Minibinder design review: the beta-barrel domain of a TNT 1-94-like Pol polyprotein

Target sequence: MAYDDDKQPESTVWYLDSGCSTHMTGRKDWFVRMQKVKNRKIKFADNSSLEAECSGRVALRGEDGREVVIEEVLYVPGLKTNLLSLGQLLQKGYVMKMENNGLSIFNQEGKEVIQAEISQNRTFKVVMEAVDHHCFTAAEEGNEWL

Starting binder, 63 residues: NEIEKKYLEVKKYVPKKDLKDFEKFYEKLKNKEISAVEFFFMAMQFALHGSGFKFELYFKDLQ

Backbone model:
């Protein structure tokens, strides 16, 4: 299967990445809540750089209906791809299992939350969109929403 | 030490034709030119060609 995503907007594709230390997205509208971060520069392999503005929680649903809440995702204006940091997932207690050309990611409760297959480009990617629910802050004080 | 145990586990699934390149990446990890996460993610790509491949990775395996 060749990578040709005229029918899949790149804004919904998440790449599983081993080189970045932090999850990041350019989709501000996907955040459940955000807090500003100090100027945080993100450097990419092509020598370009962008600055993260916020860090927050993103709730996602895959094409298979599985849902995951990803914490501490950087909002990076101008970023055209969505990156899941494998290192950050592992550090947070997620488990990765490789089997039969597939990658499954399990949360701390042992529930499979992400499944990706290797593409012809030898990348792991998954289509996930923000969960459709009205999440709005009761306060903007940085407190956890309930 | 846990890294070496996990390296030996995944090596069992690397096809013979790819062993030279696989060992080159392990040398890079030992020389701290790549991270343990980077190494094991690339290692899984080598092992994906192996029949019966099953591999689990935990944070503790990176220490």
């Amino acid at each position: 299967m060749a990578y040709d995503d005229d029918k899949q907007p790149e804004s919904t594709v998440w790449y599983l990445d081993s080189g970045c230390s932090t999850h990041m997205t350019g989709r501000k509208d996907w955040f459940v809540r955000m807090q500003k971060v100090k100027n945080r520069k993100i450097k990419f392999a092509d020598n370009s750089s962008l600055e993260a503005e916020c860090s927050g929680r993103v709730a996602l649903r895959g094409e298979d209906g599985r849902e995951v809440v990803i914490e501490e995702v950087l909002y990076v204006p101008g970023l055209k791809t969505n990156l899941l940091s494998l290192g950050q997932l592992l550090q947070k207690g997620y488990v990765m299992k490789m089997e039969n050309n597939g990658l499954s990611i399990f949360n701390q409760e042992g529930k499979e939350v992400i499944q990706a297959e290797i593409s012809q480009n030898r990348t792991f990617k998954v289509v996930m969109e923000a969960v459709d629910h009205h999440c709005f802050t009761a306060a903007e004080e940085g407190n956890e929403w309930l | 030490n846990e890294i070496e145990k996990k390296y030996l586990e995944v090596k069992k699934y690397v096809p013979k034709k790819d062993l030279k390149d696989f060992e080159k990446f392990y040398e890079k990890l030992k020389n701290k030119e790549i991270s343990a996460v980077e190494f094991f993610f690339m290692a899984m790509q080598f092992a994906l060609h192996g029949s019966g491949f099953k591999f689990e990775l935990y944070f503790k395996d990176l220490q």

The target is a legume protein containing a beta-barrel domain like that of the retrovirus-related Pol polyprotein from transposon TNT 1-94. The binder's third helix lies across target Ser18, Gly19, Leu86, Met98, Ile118, Arg122 and Phe124. A short binder strand, residues 54 to 57, pairs with the target strand running from Val95 to Glu99, and the loop after it reaches target Leu90 and Gln91.

All structures and binding effects here are inferred by computation, not measured. Each candidate makes its swaps in the parent sequence, the best binder up to that point, and is compared with it.

Candidate 1. The swaps are phenylalanine 41 to leucine and phenylalanine 53 to proline. Predicted call: binding is sharply reduced. In the parent sequence, Phe41 rests on target Ser18, Leu86 and Phe124, while Phe53, in the loop before the strand, covers target Met98. The candidate has no reliable docked structure. Proline removes both an aromatic ring and a backbone NH, which may upset the approach to the strand, but the two swaps cannot be judged separately. Neither is kept.

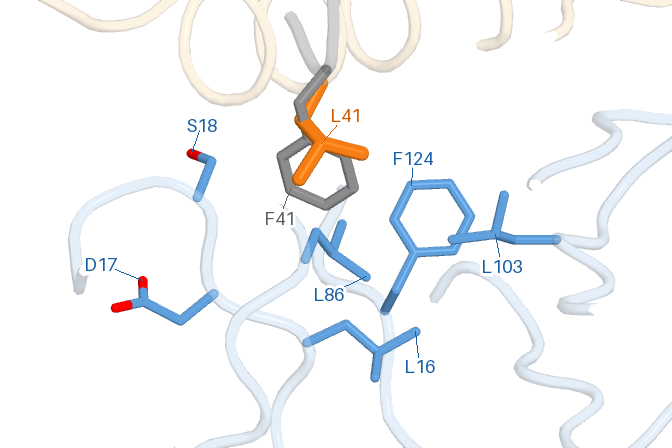
Phenylalanine 41 to leucine near target Ser18, Leu86 and Phe124, with the old side chain gray, the new one orange and target residues blue. Dashes in these pictures mark polar contacts in a single prediction; the text follows the consensus of the predictions, so the two can differ.

Candidate 2. What valine 37 to leucine and glutamate 56 to isoleucine are predicted to do is greatly weaken binding. Helical Val37 fits against target Ser18, Leu86 and Gly87, and Glu56 lies beside target Lys97. This candidate cannot be placed with confidence either. A longer side chain may crowd position 37, and isoleucine gives up a negative charge next to a lysine. The parent sequence stands.

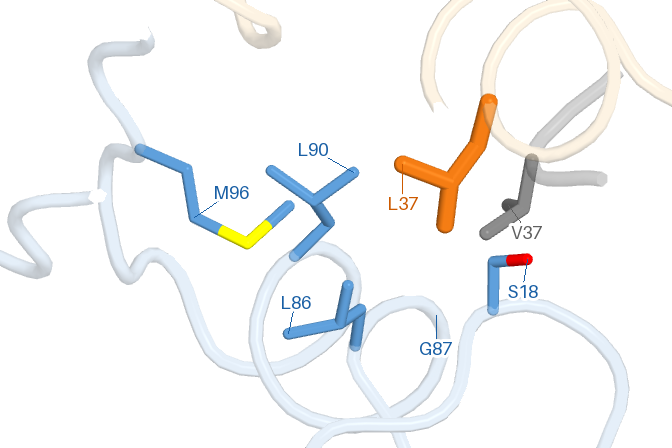
Valine 37 to leucine, with target Ser18, Leu86, Gly87 and Leu90.

Candidate 3. Carrying glutamine 45 to histidine and tyrosine 58 to lysine, the binder is predicted to be stronger than the parent sequence. His45 keeps the glutamine's hydrogen bond to the backbone of target Arg122 and adds contact with that residue and Phe124. A flat, polar ring plausibly suits a spot offering both backbone and aromatic surface. Lys58 touches target Val95 as tyrosine did, and binder Glu56 now reaches Val95 too. Both swaps go forward, with the credit undivided.

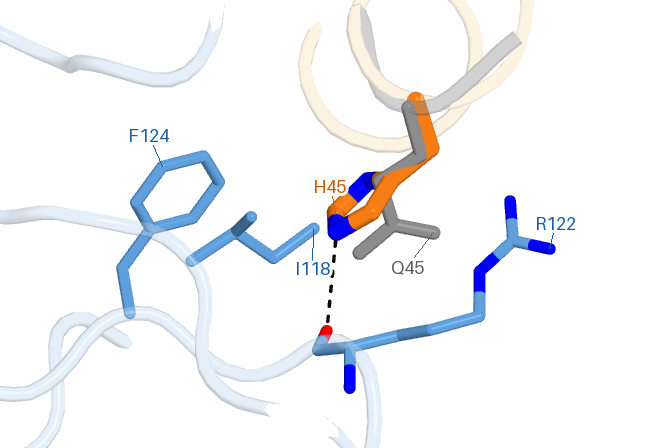
Glutamine 45 to histidine, with target Ile118, Arg122 and Phe124.

Candidate 4. With glutamate 38 to methionine and glutamate 56 to lysine, the modelled complex seems more loosely bound. Met38, on the helix, retains target Ser18 but loses Gly19. Lys56 still touches target Val95, but the salt bridge Glu56 made with target Lys97 is gone. Replacing an attractive charge pair with like charges is a plausible cost. Both swaps are dropped.

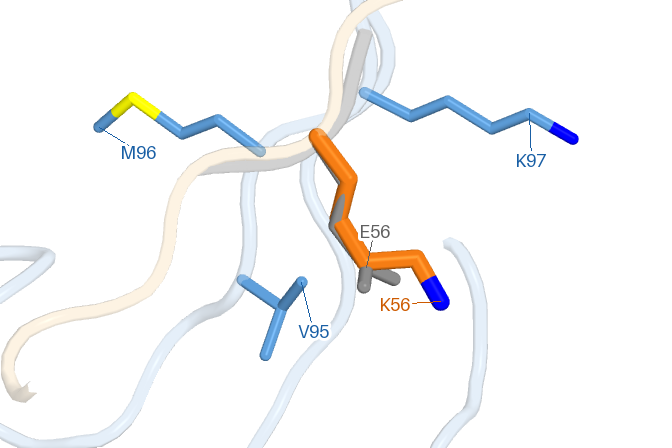
Glutamate 56 to lysine, with target Val95, Met96 and Lys97.

Candidate 5. Here the swaps are phenylalanine 41 to serine and leucine 48 to tyrosine. Predicted call: binding is enhanced. Ser41 trades the ring's contacts with target Ser18, Leu86 and Phe124 for a hydrogen bond to the Arg122 backbone. One helical turn along, binder His45 gains contact with target Thr123 and a hydrogen bond to its backbone, perhaps because the smaller neighbor lets the helix settle differently. Tyr48 meets target Met98, Asn101 and Ile118 as leucine did, and its ring and hydroxyl may suit that partly polar patch. Both swaps join the parent sequence.

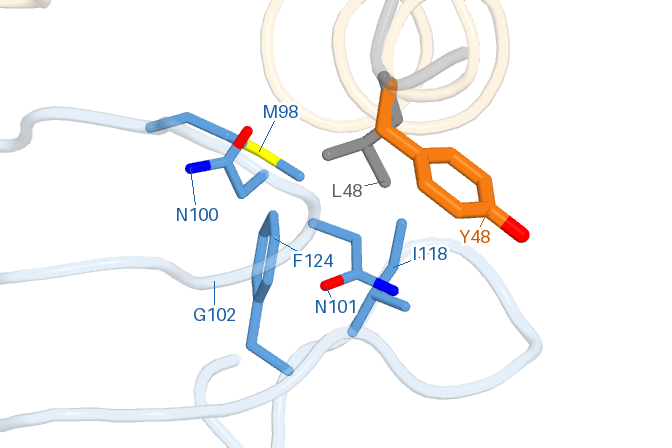
Leucine 48 to tyrosine, with target Met98, Asn100, Asn101 and Ile118.

Candidate 6. The expected effect of lysine 54 to leucine and phenylalanine 55 to leucine is a large loss of binding. On the strand, Leu54 still touches target Glu99 and adds Lys97, but has no positive charge to offer the glutamate. Leu55 keeps the backbone hydrogen bond with target Met98. The helix also shifts its contacts: Ser41 gains target Ser18, while Val37 loses target Leu86, Glu38 loses Ser18 and His45 loses Ile118. Phe55 may help hold helix and strand in register. The parent sequence is retained.

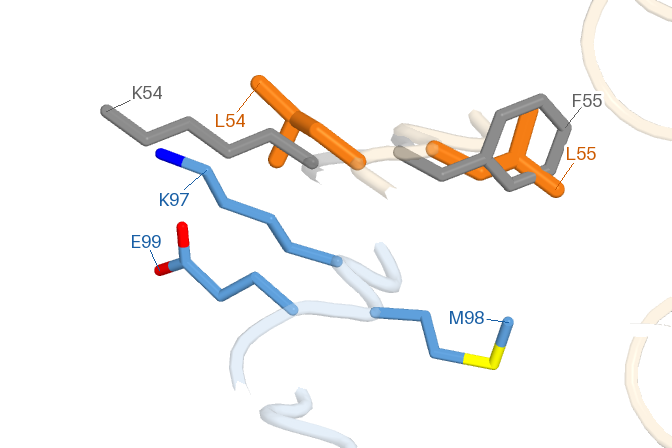
Lysine 54 to leucine and phenylalanine 55 to leucine, with target Lys97, Met98 and Glu99.

Candidate 7. With glutamate 38 to leucine and methionine 44 to tryptophan, the binder is expected to be far weaker than the parent sequence. Leu38 only grazes target Ser18 and loses Gly19. Trp44 adds target Ile118 to the methionine's partners, Met98 and Phe124, and Ser41 gains a hydrogen bond to target Ser18. However, His45 loses target Phe124 and Thr123, hydrogen bond included. The bulky indole may be displacing its neighbor. Neither swap is kept.

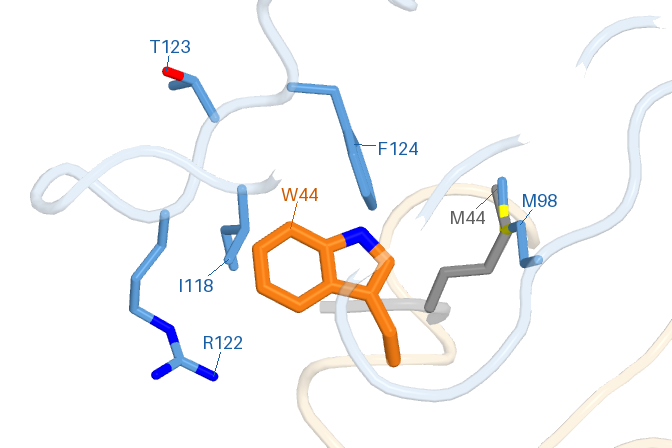
Methionine 44 to tryptophan, with target Met98, Ile118, Thr123 and Phe124.

Candidate 8. With glutamate 38 to aspartate and phenylalanine 55 to tyrosine, the predicted complex seems much more loosely bound. Asp38 keeps the charge but has no lasting contact with target Ser18 or Gly19, presumably for lack of reach. Tyr55 preserves the backbone bond with target Met98. Binder Ser41, Met44 and His49 pick up target Leu86, Leu103 and Met98 respectively, while Val37 loses Leu86 and His45 loses contact with Ile118 and Thr123. Even these conservative swaps appear to reseat the helix, and both are dropped.

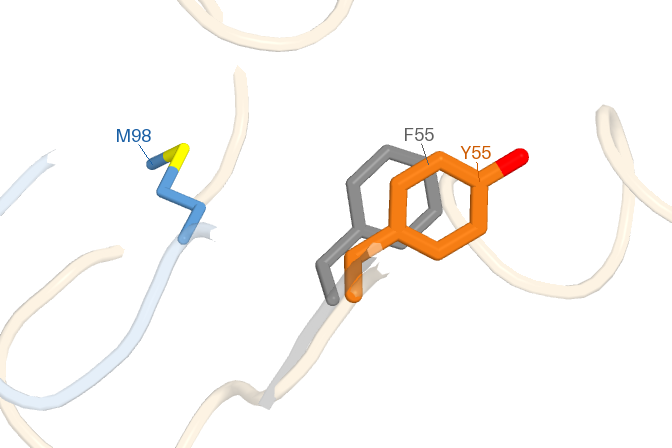
Phenylalanine 55 to tyrosine, with target Met98.

Candidate 9. This one takes leucine 57 to valine and lysine 58 to asparagine. Predicted call: binding falls steeply. Leu57 ends the strand, hydrogen bonding through its backbone with target Met96 and resting its side chain on Leu90, while Lys58 lies on target Val95. No dependable pose emerges for the candidate. Both replacements are shorter and may fall short of these hydrophobic partners. The parent sequence stays.

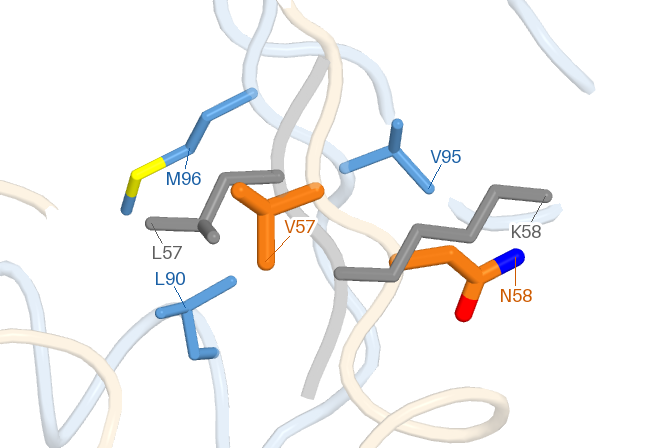
Leucine 57 to valine and lysine 58 to asparagine, with target Leu90, Val95 and Met96.

Candidate 10. What histidine 45 to methionine and leucine 57 to isoleucine do, in the prediction, is reduce binding severely. His45 touches target Ile118, Arg122, Thr123 and Phe124 and hydrogen bonds to the backbone of Ser119 and Thr123. Met45 cannot supply those bonds and keeps only the Arg122 contact. Ile57 retains the leucine's contacts with target Leu90 and Met96. The visible damage is at position 45, though isoleucine may contribute. Neither swap goes forward.

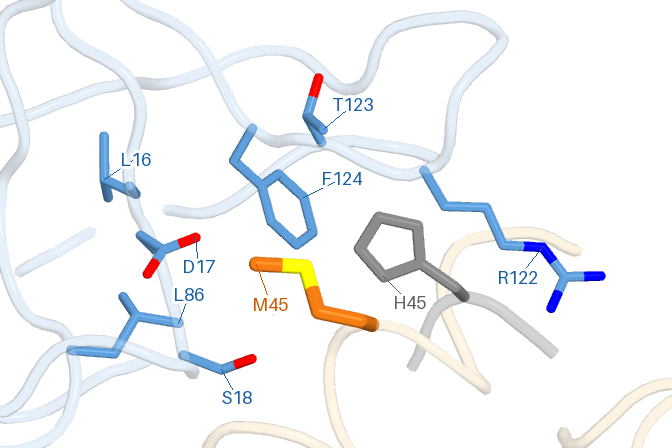
Histidine 45 to methionine, with target Arg122, Thr123 and Phe124.

Candidate 11. Carrying phenylalanine 53 to tyrosine and phenylalanine 59 to tyrosine, the binder is predicted to be much weaker than the parent sequence. These loop residues flank the strand and keep their partners: target Met98 for position 53, and target Leu90 and Gln91 for position 59. The contacts do not explain the loss, although burying an unpaired hydroxyl could be costly. Both swaps are dropped.

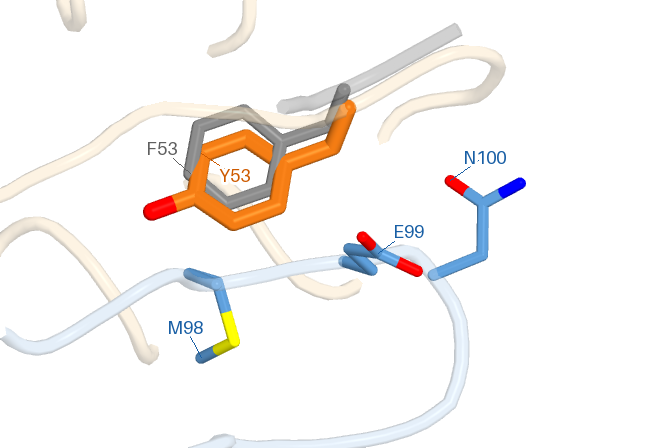
Phenylalanine 53 to tyrosine, with target Met98, Glu99 and Asn100.

Candidate 12. With phenylalanine 46 to leucine and phenylalanine 59 to tryptophan, the modelled complex seems more tightly bound. Position 46, on the helix, has no persistent target contact before or after, so any effect there is probably indirect. Trp59 meets target Leu90 and Gln91 as phenylalanine did. Its broader ring may cover the target helix better, but the unchanged partners leave the cause open. Both swaps enter the parent sequence.

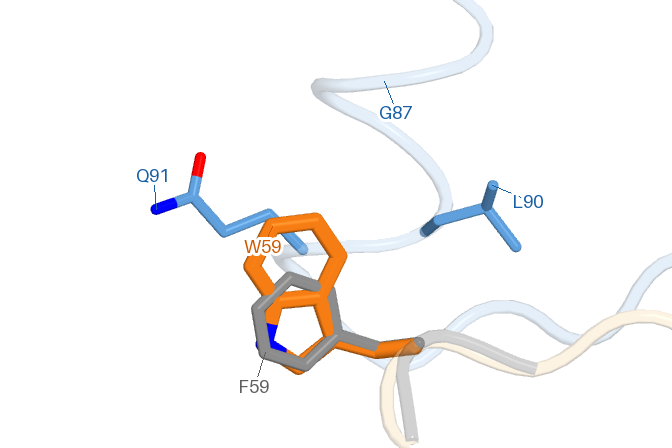
Phenylalanine 59 to tryptophan, with target Gly87, Leu90 and Gln91.

Candidate 13. The pair is phenylalanine 55 to asparagine and leucine 62 to valine. Predicted call: binding is greatly reduced. Asn55 keeps the backbone bond with target Met98, and Val62, in the tail, makes firmer contact with target Leu90 than leucine did. On the helix, however, Ser41 and His45 lose their hydrogen bonds to target Arg122 and Ser119 respectively, and Met44 loses target Phe124. All three replacements of Phe55 so far coincide with disturbed helix contacts, suggesting a structural role for its ring. The parent sequence holds.

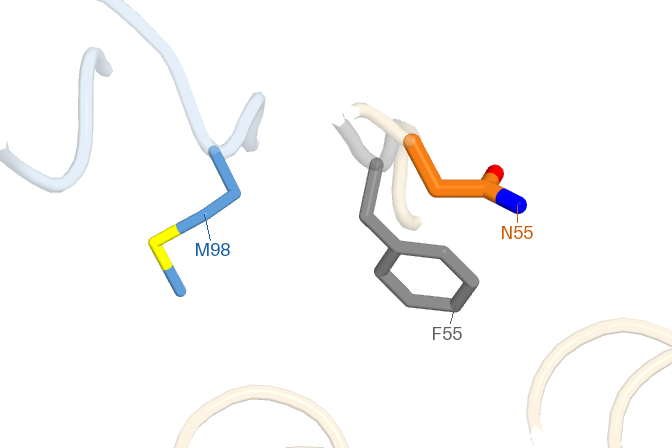
Phenylalanine 55 to asparagine, with target Met98.

Candidate 14. The computed effect of phenylalanine 53 to lysine and leucine 57 to serine is to cut binding heavily. Phe53 covers target Met98 and makes a backbone hydrogen bond with Asn100, while Leu57 engages target Leu90 and Met96. The candidate yields no trustworthy bound structure. Polar side chains at both ends of the strand probably remove the hydrophobic support for its pairing. Neither is kept.

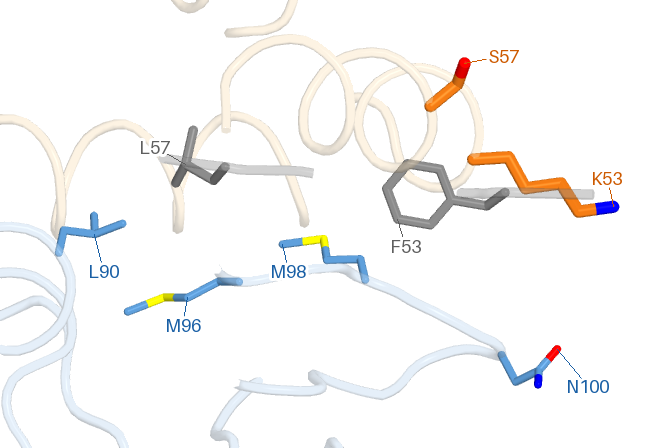
Phenylalanine 53 to lysine and leucine 57 to serine, with target Leu90, Met96, Met98 and Asn100.

Candidate 15. With serine 41 to phenylalanine and tryptophan 59 to phenylalanine, both restoring starting residues, the binder is expected to be weaker than the parent sequence. Phe41 regains target Ser18, Leu86 and Phe124 but forfeits the hydrogen bond to Arg122. His45 picks up a bond to that backbone and loses the one to target Ser119, while Met42 loses target Arg122 and Met44 loses Phe124. Phe59 keeps target Leu90 and Gln91. The result suggests that Ser41, Trp59 or both are useful, and both stay in the parent sequence.

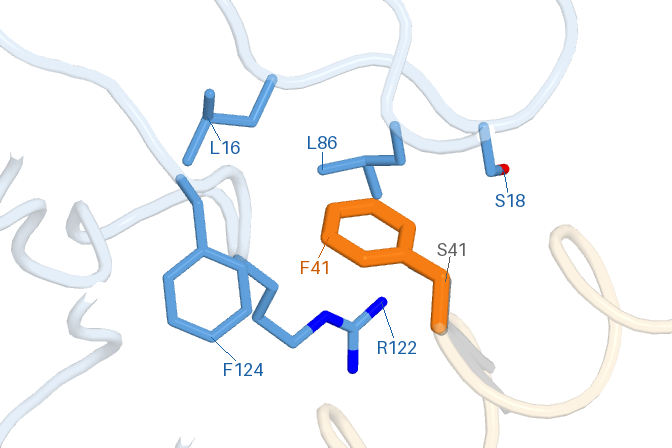
Serine 41 to phenylalanine, with target Ser18, Leu86, Arg122 and Phe124.

Candidate 16. With valine 37 to tryptophan and lysine 58 to arginine, the predicted complex seems far more loosely bound. Trp37 keeps target Ser18, Leu86, Gly87 and Leu90 and adds Met96, and Arg58 stays on target Val95. Yet Glu38 loses target Ser18, and His45 loses target Ile118 and its bond to Ser119. The large ring may prop the helix away from the surface, which would fit the outcome with leucine at this position. Both swaps are dropped.

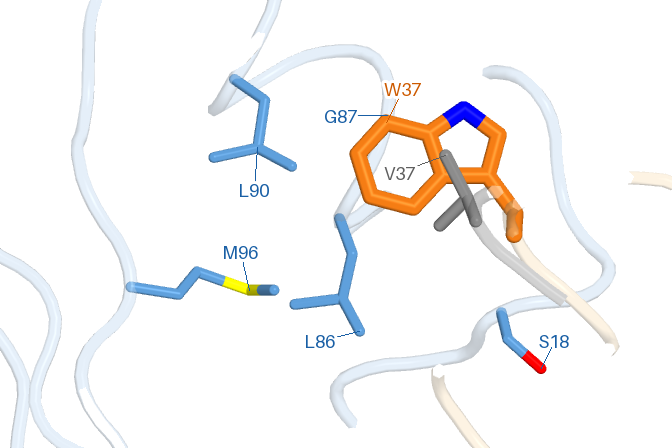
Valine 37 to tryptophan, with target Ser18, Leu86, Gly87, Leu90 and Met96.

The best design is candidate 12, which carries Ser41, His45, Leu46, Tyr48, Lys58 and Trp59. It is predicted to bind far better than the starting binder, and its interface is modelled with confidence.

Final sequence: NEIEKKYLEVKKYVPKKDLKDFEKFYEKLKNKEISAVEFFSMAMHLAYHGSGFKFELKWKDLQ

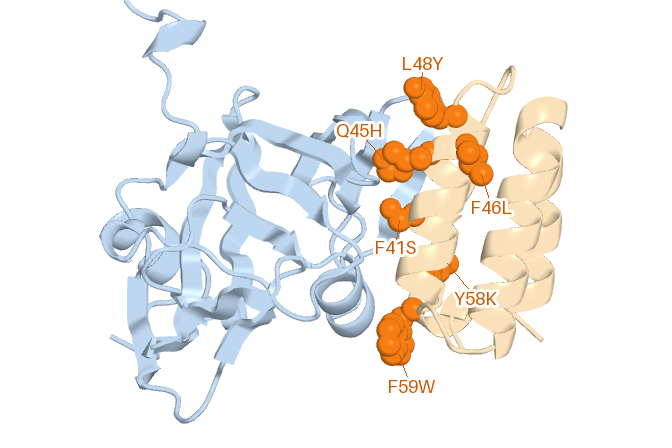
The whole final complex, with the target pale blue, the binder pale orange and the side chains that differ from the start as orange spheres.

For this target, the predictions favor a closely seated helix beside a paired strand. Every swap was tested with a partner, so preferences at single positions remain inferences. On the helix, they favor compact Val37 against target Leu86 and Gly87, Glu38 reaching target Ser18, and small, polar Ser41 bonding to the target Arg122 backbone. His45 appears central, combining ring contacts with hydrogen bonds to the target backbone at Ser119 and Thr123. Flexible Met44 and aromatic Tyr48 cover the patch around target Met98.

Along the strand, the predictions favor backbone pairing with target Met96, Met98 and Asn100, supported by Phe53, Phe55 and Leu57. Lys54 and Glu56 complement the charges of target Glu99 and Lys97, Lys58 lies on target Val95, and Trp59 covers target Leu90 and Gln91. They disfavor added bulk at 37 or 44, replacing Glu38 or Phe55, losing the hydrogen bonding at 45, a positive charge at 56, and smaller or more polar residues at 53 and 57. A new contact is a poor trade in these models when it comes with the loss of those around His45.